# Building a Minibinder Against an Imelysin-like Domain

The target is the imelysin-like domain-containing protein from *Oleiphilus* sp. HI0079, possibly one domain of it: MQKLLFTLLATLSINTFASSQSCIKKYAAYTEVQEAWQNESTALVVNVLPQHSELANYYRDVQLAAINRRNLAVQLALQHFPNNVNTDSKLNQWIDYSPELEATLSKKSSSFKLAVQKYQKIKNKPQSENGDQFRKAFREIVTQSKEFQDLLSAFNSKVKELNTVKCTKNITR

The starting minibinder, which serves as the first template: MAIEKLDPFDRKIYLDLAKIAIEMVDSGKYTLKQAMTIFMKMLNFFSPMNLKISDELADELEEELEKKEKKK

Modelled complex:
Amino acid sequence: MQKLLFTLLATLSINTFASSQSCIKKYAAYTEVQEAWQNESTALVVNVLPQHSELANYYRDVQLAAINRRNLAVQLALQHFPNNVNTDSKLNQWIDYSPELEATLSKKSSSFKLAVQKYQKIKNKPQSENGDQFRKAFREIVTQSKEFQDLLSAFNSKVKELNTVKCTKNITR
Amino acid sequence: MAIEKLDPFDRKIYLDLAKIAIEMVDSGKYTLKQAMTIFMKMLNFFSPMNLKISDELADELEEELEKKEKKK
Repeated sequence: MQKLLFTLLATLSINTFASSQSCIKKYAAYTEVQEAWQNESTALVVNVLPQHSELANYYRDVQLAAINRRNLAVQLALQHFPNNVNTDSKLNQWIDYSPELEATLSKKSSSFKLAVQKYQKIKNKPQSENGDQFRKAFREIVTQSKEFQDLLSAFNSKVKELNTVKCTKNITR
Repeated sequence: MAIEKLDPFDRKIYLDLAKIAIEMVDSGKYTLKQAMTIFMKMLNFFSPMNLKISDELADELEEELEKKEKKK
């Protein structure tokens, strides 16, 4: 009786851990690809439009904070309510990020609450008044650049490849 | 509407980029497809945090641009 129950509990624990880890790893790889895109595309923009470096770096910092926040949200959602994570969908559709989800996860994790606060702090920094000038220069110069198109194509290809990677979430029965 | 799902910060980003696409079409120098291609390239830099909603935003902008072309 006790040996059989111990074996059954150990089997369930191993399967839960393995499945959660494989989907967590898949999303972490997606996070790394997103971070590389933001850093690489911003470096290109700063090189080509150095007069707009402050705004380019601002948008990079906002996006990196949002990417980290979402990665933590996916990790916590896989841990606490895996049935609500659409791991069979495209990576950008795994969770529906809402103010309600953010509030729920902030109560469960101080690390997530700090990630939310960091995102809000960065987002709320004063913005340069040259935003219209930056966007027009970006359109005229950056979007026409082979270098930018190659970076974007590489990013899209990596995301497409990651979307084919299978992971299995373990749902407590 | 997809834009109504965005917080004010993300909504401003979308509207600023959409303004550029609209100006491109209004200039007569760019096709709708060329303007939408530029819009999506810029959106990937300025607002990657919700890629699910990005397709919905692009569809809404494209529909609005089609309406403008029909009026002309």

Every structure and every binding effect described here is computed; none has been measured.

## Helix 1 and the middle of helix 2

What does L17I/F45Y do, with one mutation in helix 1 and the other in helix 2? It is predicted to bind about as tightly as the template, which stays unchanged. The binder's L17 packs on the target's R135, and I17 loses that steady contact. F45 sits among the target's S41, T42, V45, F134 and F138; Y45 keeps all but T42, and its backbone gains a hydrogen bond to Q63. Tyrosine probably fits because it is still an aromatic ring.

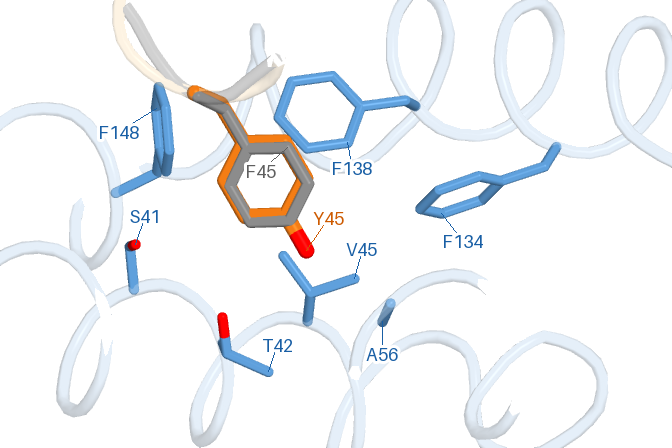
F45Y in close-up, with the old side chain in gray, the new one in orange and the target's S41, T42, V45, F134 and F138 in blue. Throughout, dashed lines are the polar contacts of just the one model drawn; a bond that most other predictions lack is treated as absent in the text.

Does K19Q/E23R, which alters charge at two places on helix 1, change anything? No difference is expected, and the template stays. Neither position has a steady contact with the target before or after, which probably explains why even a reversed charge at residue 23 matters so little.

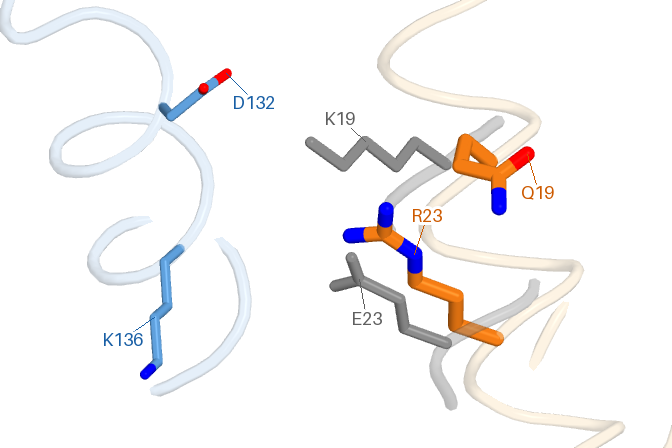
K19Q and E23R in close-up, with the target's D132 and K136.

How does the template take Y30L/F45M, one mutation in the loop after helix 1 and one in helix 2? The pair is expected to hurt badly, so neither mutation is kept. The model no longer places the binder reliably, leaving no new contacts to compare. Before, the binder's Y30 only grazes the target's R139, while F45 fills the pocket described above. Methionine is greasy but not aromatic, which may be the larger problem, though the trial cannot separate the two.

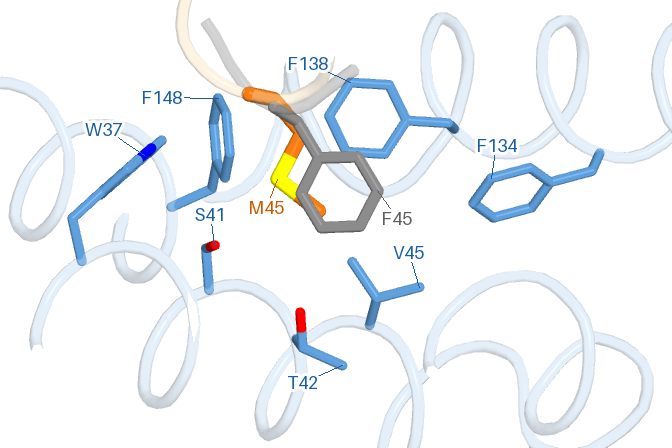
F45M in close-up, with the target's W37, S41, T42, V45, F134 and F138.

What follows from D10A/L17I, both in helix 1? The prediction is again a tie, and the template is kept. D10 has only a faint contact with the target's Y119, and A10 has none; I17 once more gives up R135. Both side chains probably contribute little, since losing their contacts costs nothing visible.

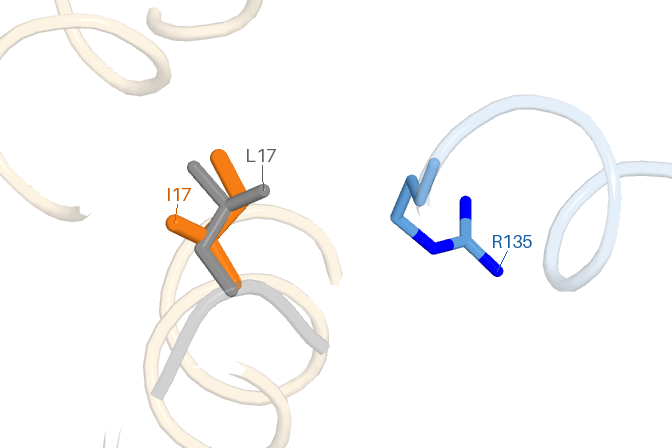
L17I in close-up, with the target's R135.

## Helix 2 and the start of helix 3

Can I38V/K41A/L51P, two mutations in helix 2 and one at the start of helix 3, improve the fit? The triple mutant is predicted to bind more tightly, and all three mutations enter the template. V38 keeps the packing of I38 on the target's R139 and T143. K41 gives up a hydrogen bond to the backbone of T143 and its packing on T143 and L152, while A41 rests on F148. P51 packs on R70 and N92, where L51 barely reaches N92. A small, uncharged side chain plausibly suits the greasy surface near F148, but the gain belongs to the trio.

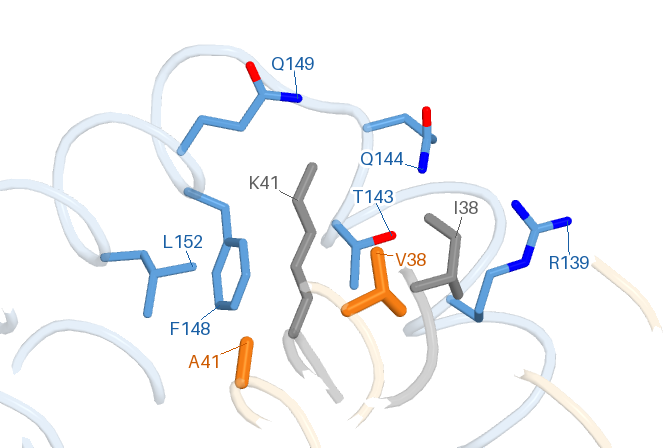
I38V and K41A in close-up, with the target's R139, T143, F148 and L152.

What if N44E/F46I changes two neighbors in helix 2? This is predicted to bind much more weakly, and the template stands. Residue 44 bonds through its backbone to the target's Q38 and Q63, and with E44 only the Q63 bond remains. F46 packs on Y59, F134, R135 and F138; I46 loses F138. Isoleucine has no aromatic ring to offer this cluster, a likely part of the cost, although N44E may share the blame.

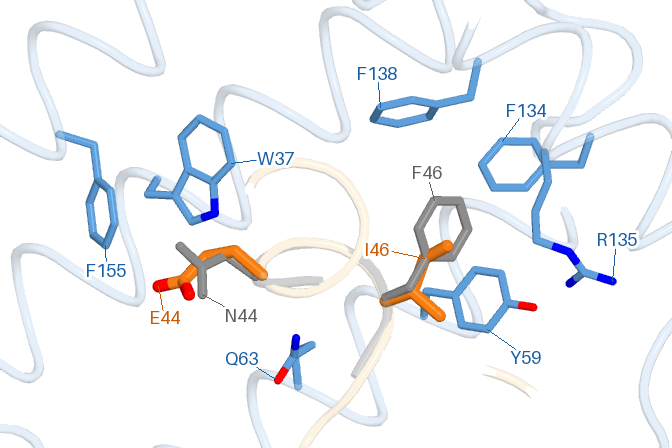
N44E and F46I in close-up, with the target's W37, Y59, Q63, F134, R135 and F138.

## From R139 to the loop before helix 3

Is I20Q/D55H, which pairs a helix 1 mutation with one in helix 3, any better? It is expected to help, and both mutations join the template. I20 packs on the target's R135 and R139, whereas Q20 packs on R139 and also hydrogen-bonds to it. D55 has a hydrogen bond to Q93; H55 exchanges it for one to N92, with packing. A polar, uncharged side chain beside an arginine is a sensible match, but this trial does not show which mutation brings the gain.

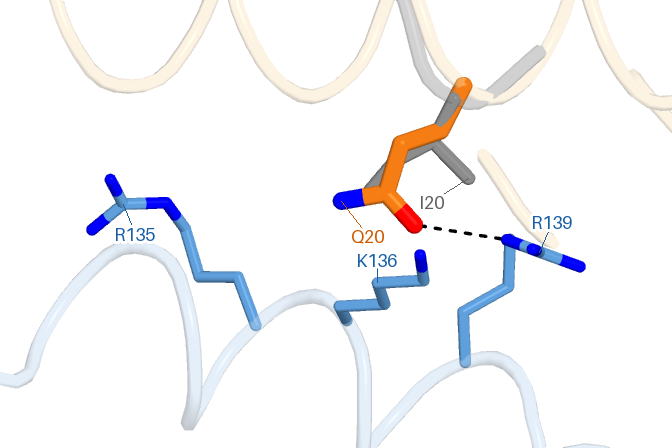
I20Q in close-up, with the target's R135, K136 and R139.

Does L32A/P48T, in helix 2 and the loop that follows it, shift the balance? It is predicted to bind about equally well, so the template remains. Residue 32 has no steady target contact either way. P48 packs on the target's V62 and Y119; T48 trades V62 for A66 and adds a hydrogen bond to Y119. Threonine's mix of greasy and polar character probably lets it replace proline here.

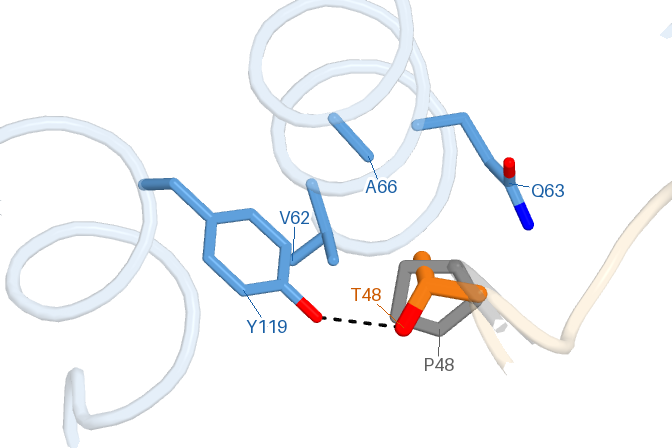
P48T in close-up, with the target's V62, Q63, A66 and Y119.

And L15K/S47F/P48S, with one mutation in helix 1 and two in the loop? The prediction is weaker binding, and the template is retained. K15 touches the target no more than L15 does, and residue 47 keeps its backbone hydrogen bond to Q63. S48 bonds to Y119 and packs on it but loses V62. Serine is smaller and less greasy than proline, which may contribute, yet three mutations arrive together.

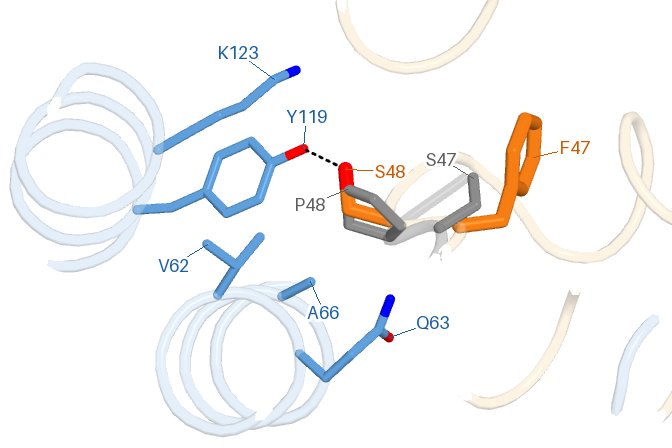
S47F and P48S in close-up, with the target's V62, Q63, A66, Y119 and K123.

## Charge, aromatic packing and the outer faces

How does D16N/Y30V/M49R fare, spread over helix 1 and both loops? It is predicted to bind much more weakly, and nothing is carried forward. D16 forms a salt bridge with the target's R135 despite sitting near the like-charged D132. N16 keeps a hydrogen bond and packing on R135, but the salt bridge is gone. The faint touch of Y30 on Q144 disappears, while R49 gains packing on Q63 and A66. Losing the charge pair is a plausible cause, not an isolated one.

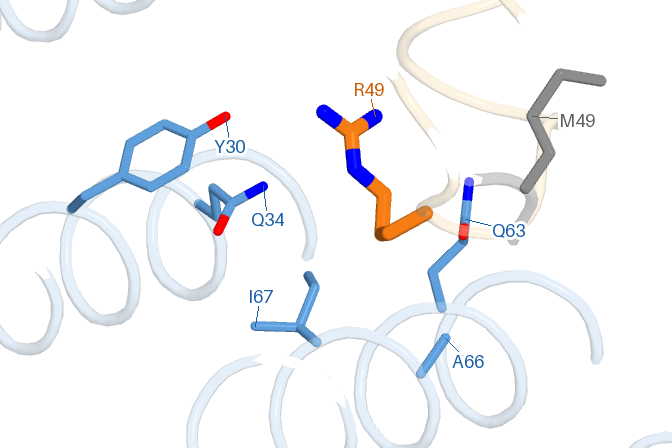
M49R in close-up, with the target's Y30, Q34, Q63, A66 and I67.

What becomes of the template with Q20D/F46P, in helices 1 and 2? The change is expected to hurt severely, and the template stays put. No dependable placement of the binder emerges. Q20's contacts with the target's R139 and F46's packing on Y59, F134, R135 and F138 can therefore no longer be counted on. Proline tends to break helices and lacks phenylalanine's aromatic ring, so F46P is a natural suspect, though Q20D is not cleared.

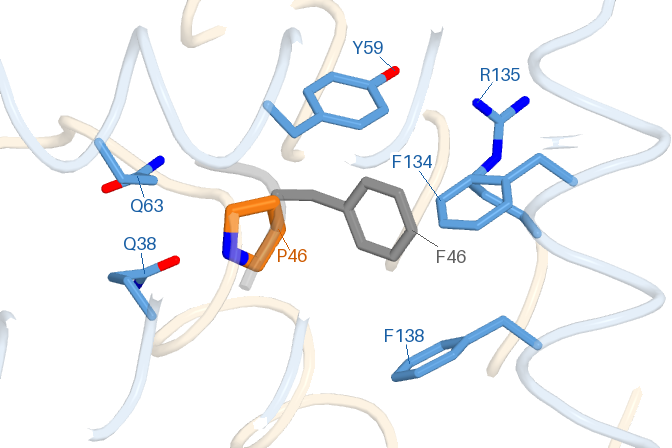
F46P in close-up, with the target's Y59, Q63, F134, R135 and F138.

Does I3V/I22R/H55A, running from the first loop to helix 3, matter? Binding is predicted to be essentially unchanged, and the template is kept. Residues 3 and 22 lack steady target contacts throughout. A55 loses both the hydrogen bond and the packing of H55 on the target's N92. Alanine is too small to replace them, so that contact probably adds little.

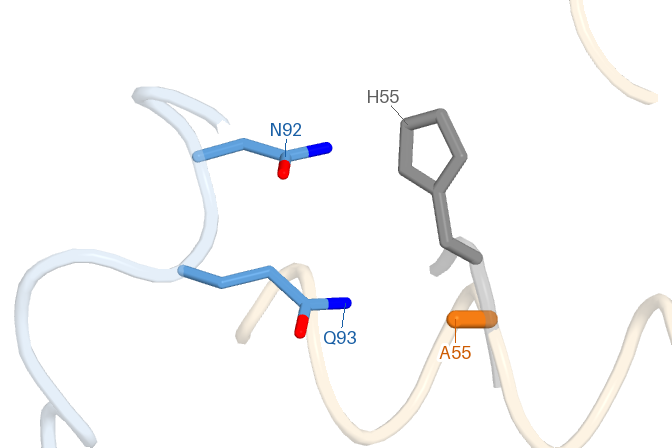
H55A in close-up, with the target's N92 and Q93.

## The loop and the ends of the interface

What if P48T/H55A combines a loop mutation with one in helix 3? The result is another predicted tie, and the template does not change. T48 again packs on the target's A66 and Y119 and bonds to Y119, while A55 again leaves N92. The backbone bond between K52 and N92 is also lost. Threonine's new polar contact may offset some of these losses.

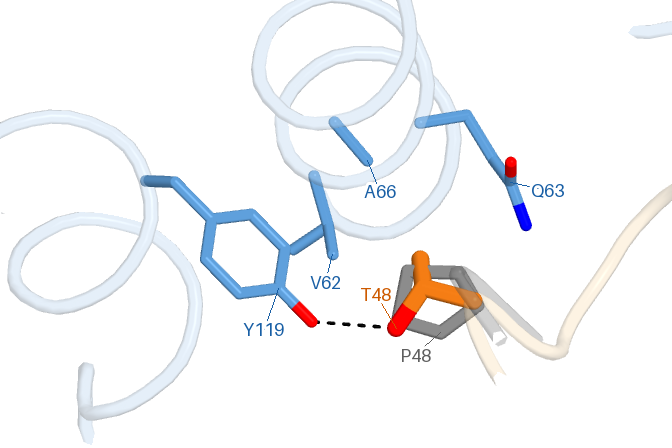
P48T, paired with H55A in this trial, in close-up with the target's V62, Q63, A66 and Y119.

Where does F9E/V38I/P48I lead, with mutations in helix 1, helix 2 and the loop? Much weaker binding is predicted, and the template holds. F9 packs on the target's Y58, Y59 and K123; E9 has no steady contact, even with a lysine nearby. I38 keeps T143 but not R139, and I48 packs on Q63 instead of V62 and Y119. Putting a charge in place of a greasy ring probably costs most, but the trial does not prove it.

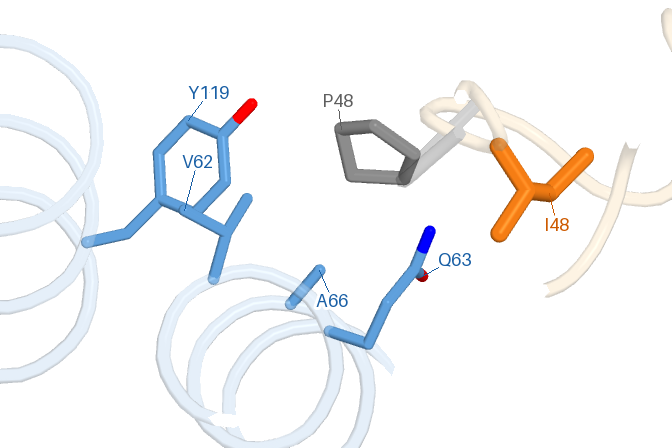
P48I in close-up, with the target's V62, Q63, A66 and Y119.

Finally, what does L17W/V38N/K52S do across all three helices? It is predicted to bind much more weakly, and the template is left as it is. W17 packs on the target's R135, which L17 barely meets. N38 has a hydrogen bond to T143 but loses V38's packing on R139 and T143. S52 packs on N92, yet the backbone bond to N92 and the packing on Q93 are gone. The polar N38 may suit this packed spot poorly; the contacts do not settle which mutation matters most.

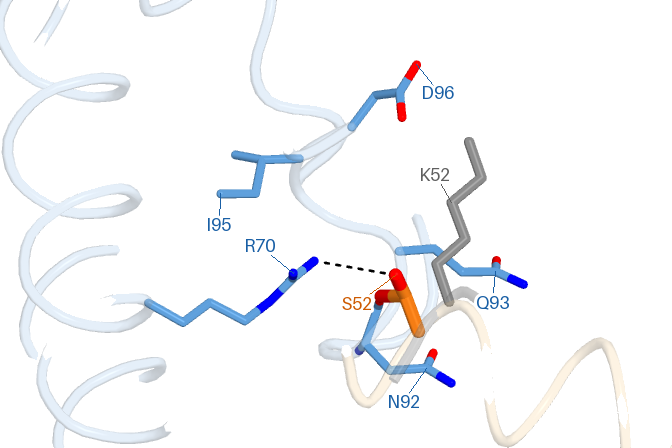
K52S in close-up, with the target's R70, N92, Q93, I95 and D96.

The overall best is the template carrying I20Q/I38V/K41A/L51P/D55H, predicted to bind far more tightly than the starting design: MAIEKLDPFDRKIYLDLAKQAIEMVDSGKYTLKQAMTVFMAMLNFFSPMNPKISHELADELEEELEKKEKKK

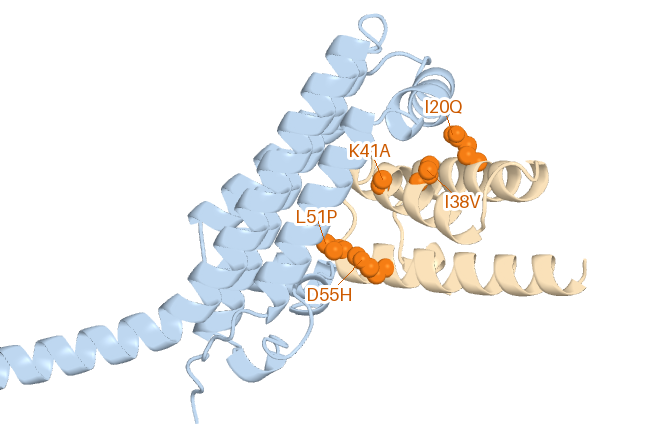
The whole final complex, with the target in pale blue, the binder in pale orange and the side chains that differ from the start as orange spheres.

## What this target wants from a binder

The predictions favor an aromatic core in helix 2. Position 45 tolerates phenylalanine or tyrosine against the target's S41, V45, F134 and F138, and position 46 appears to want phenylalanine beside Y59, F134, R135 and F138. Methionine at 45, and isoleucine or proline at 46, appear only in trials that fare far worse, always with a partner mutation.

Around that core, the predictions favor greasy F9 near Y58, Y59 and K123, and an acid at 16 to pair with R135. Glutamine at 20 suits R139, and a small greasy residue at 38 and 41 suits the surface from R139 to L152. Each of these preferences rests on combined mutations. At 48, proline and threonine look interchangeable, while serine and isoleucine are doubtful.

Positions 3, 19, 22, 23 and 32 appear free to vary within the changes tried, and the contacts of L17 and H55 seem dispensable, although tryptophan at 17 remains suspect. The main things to avoid are a charge at position 9, the loss of aromatic rings from helix 2 and a proline within that helix.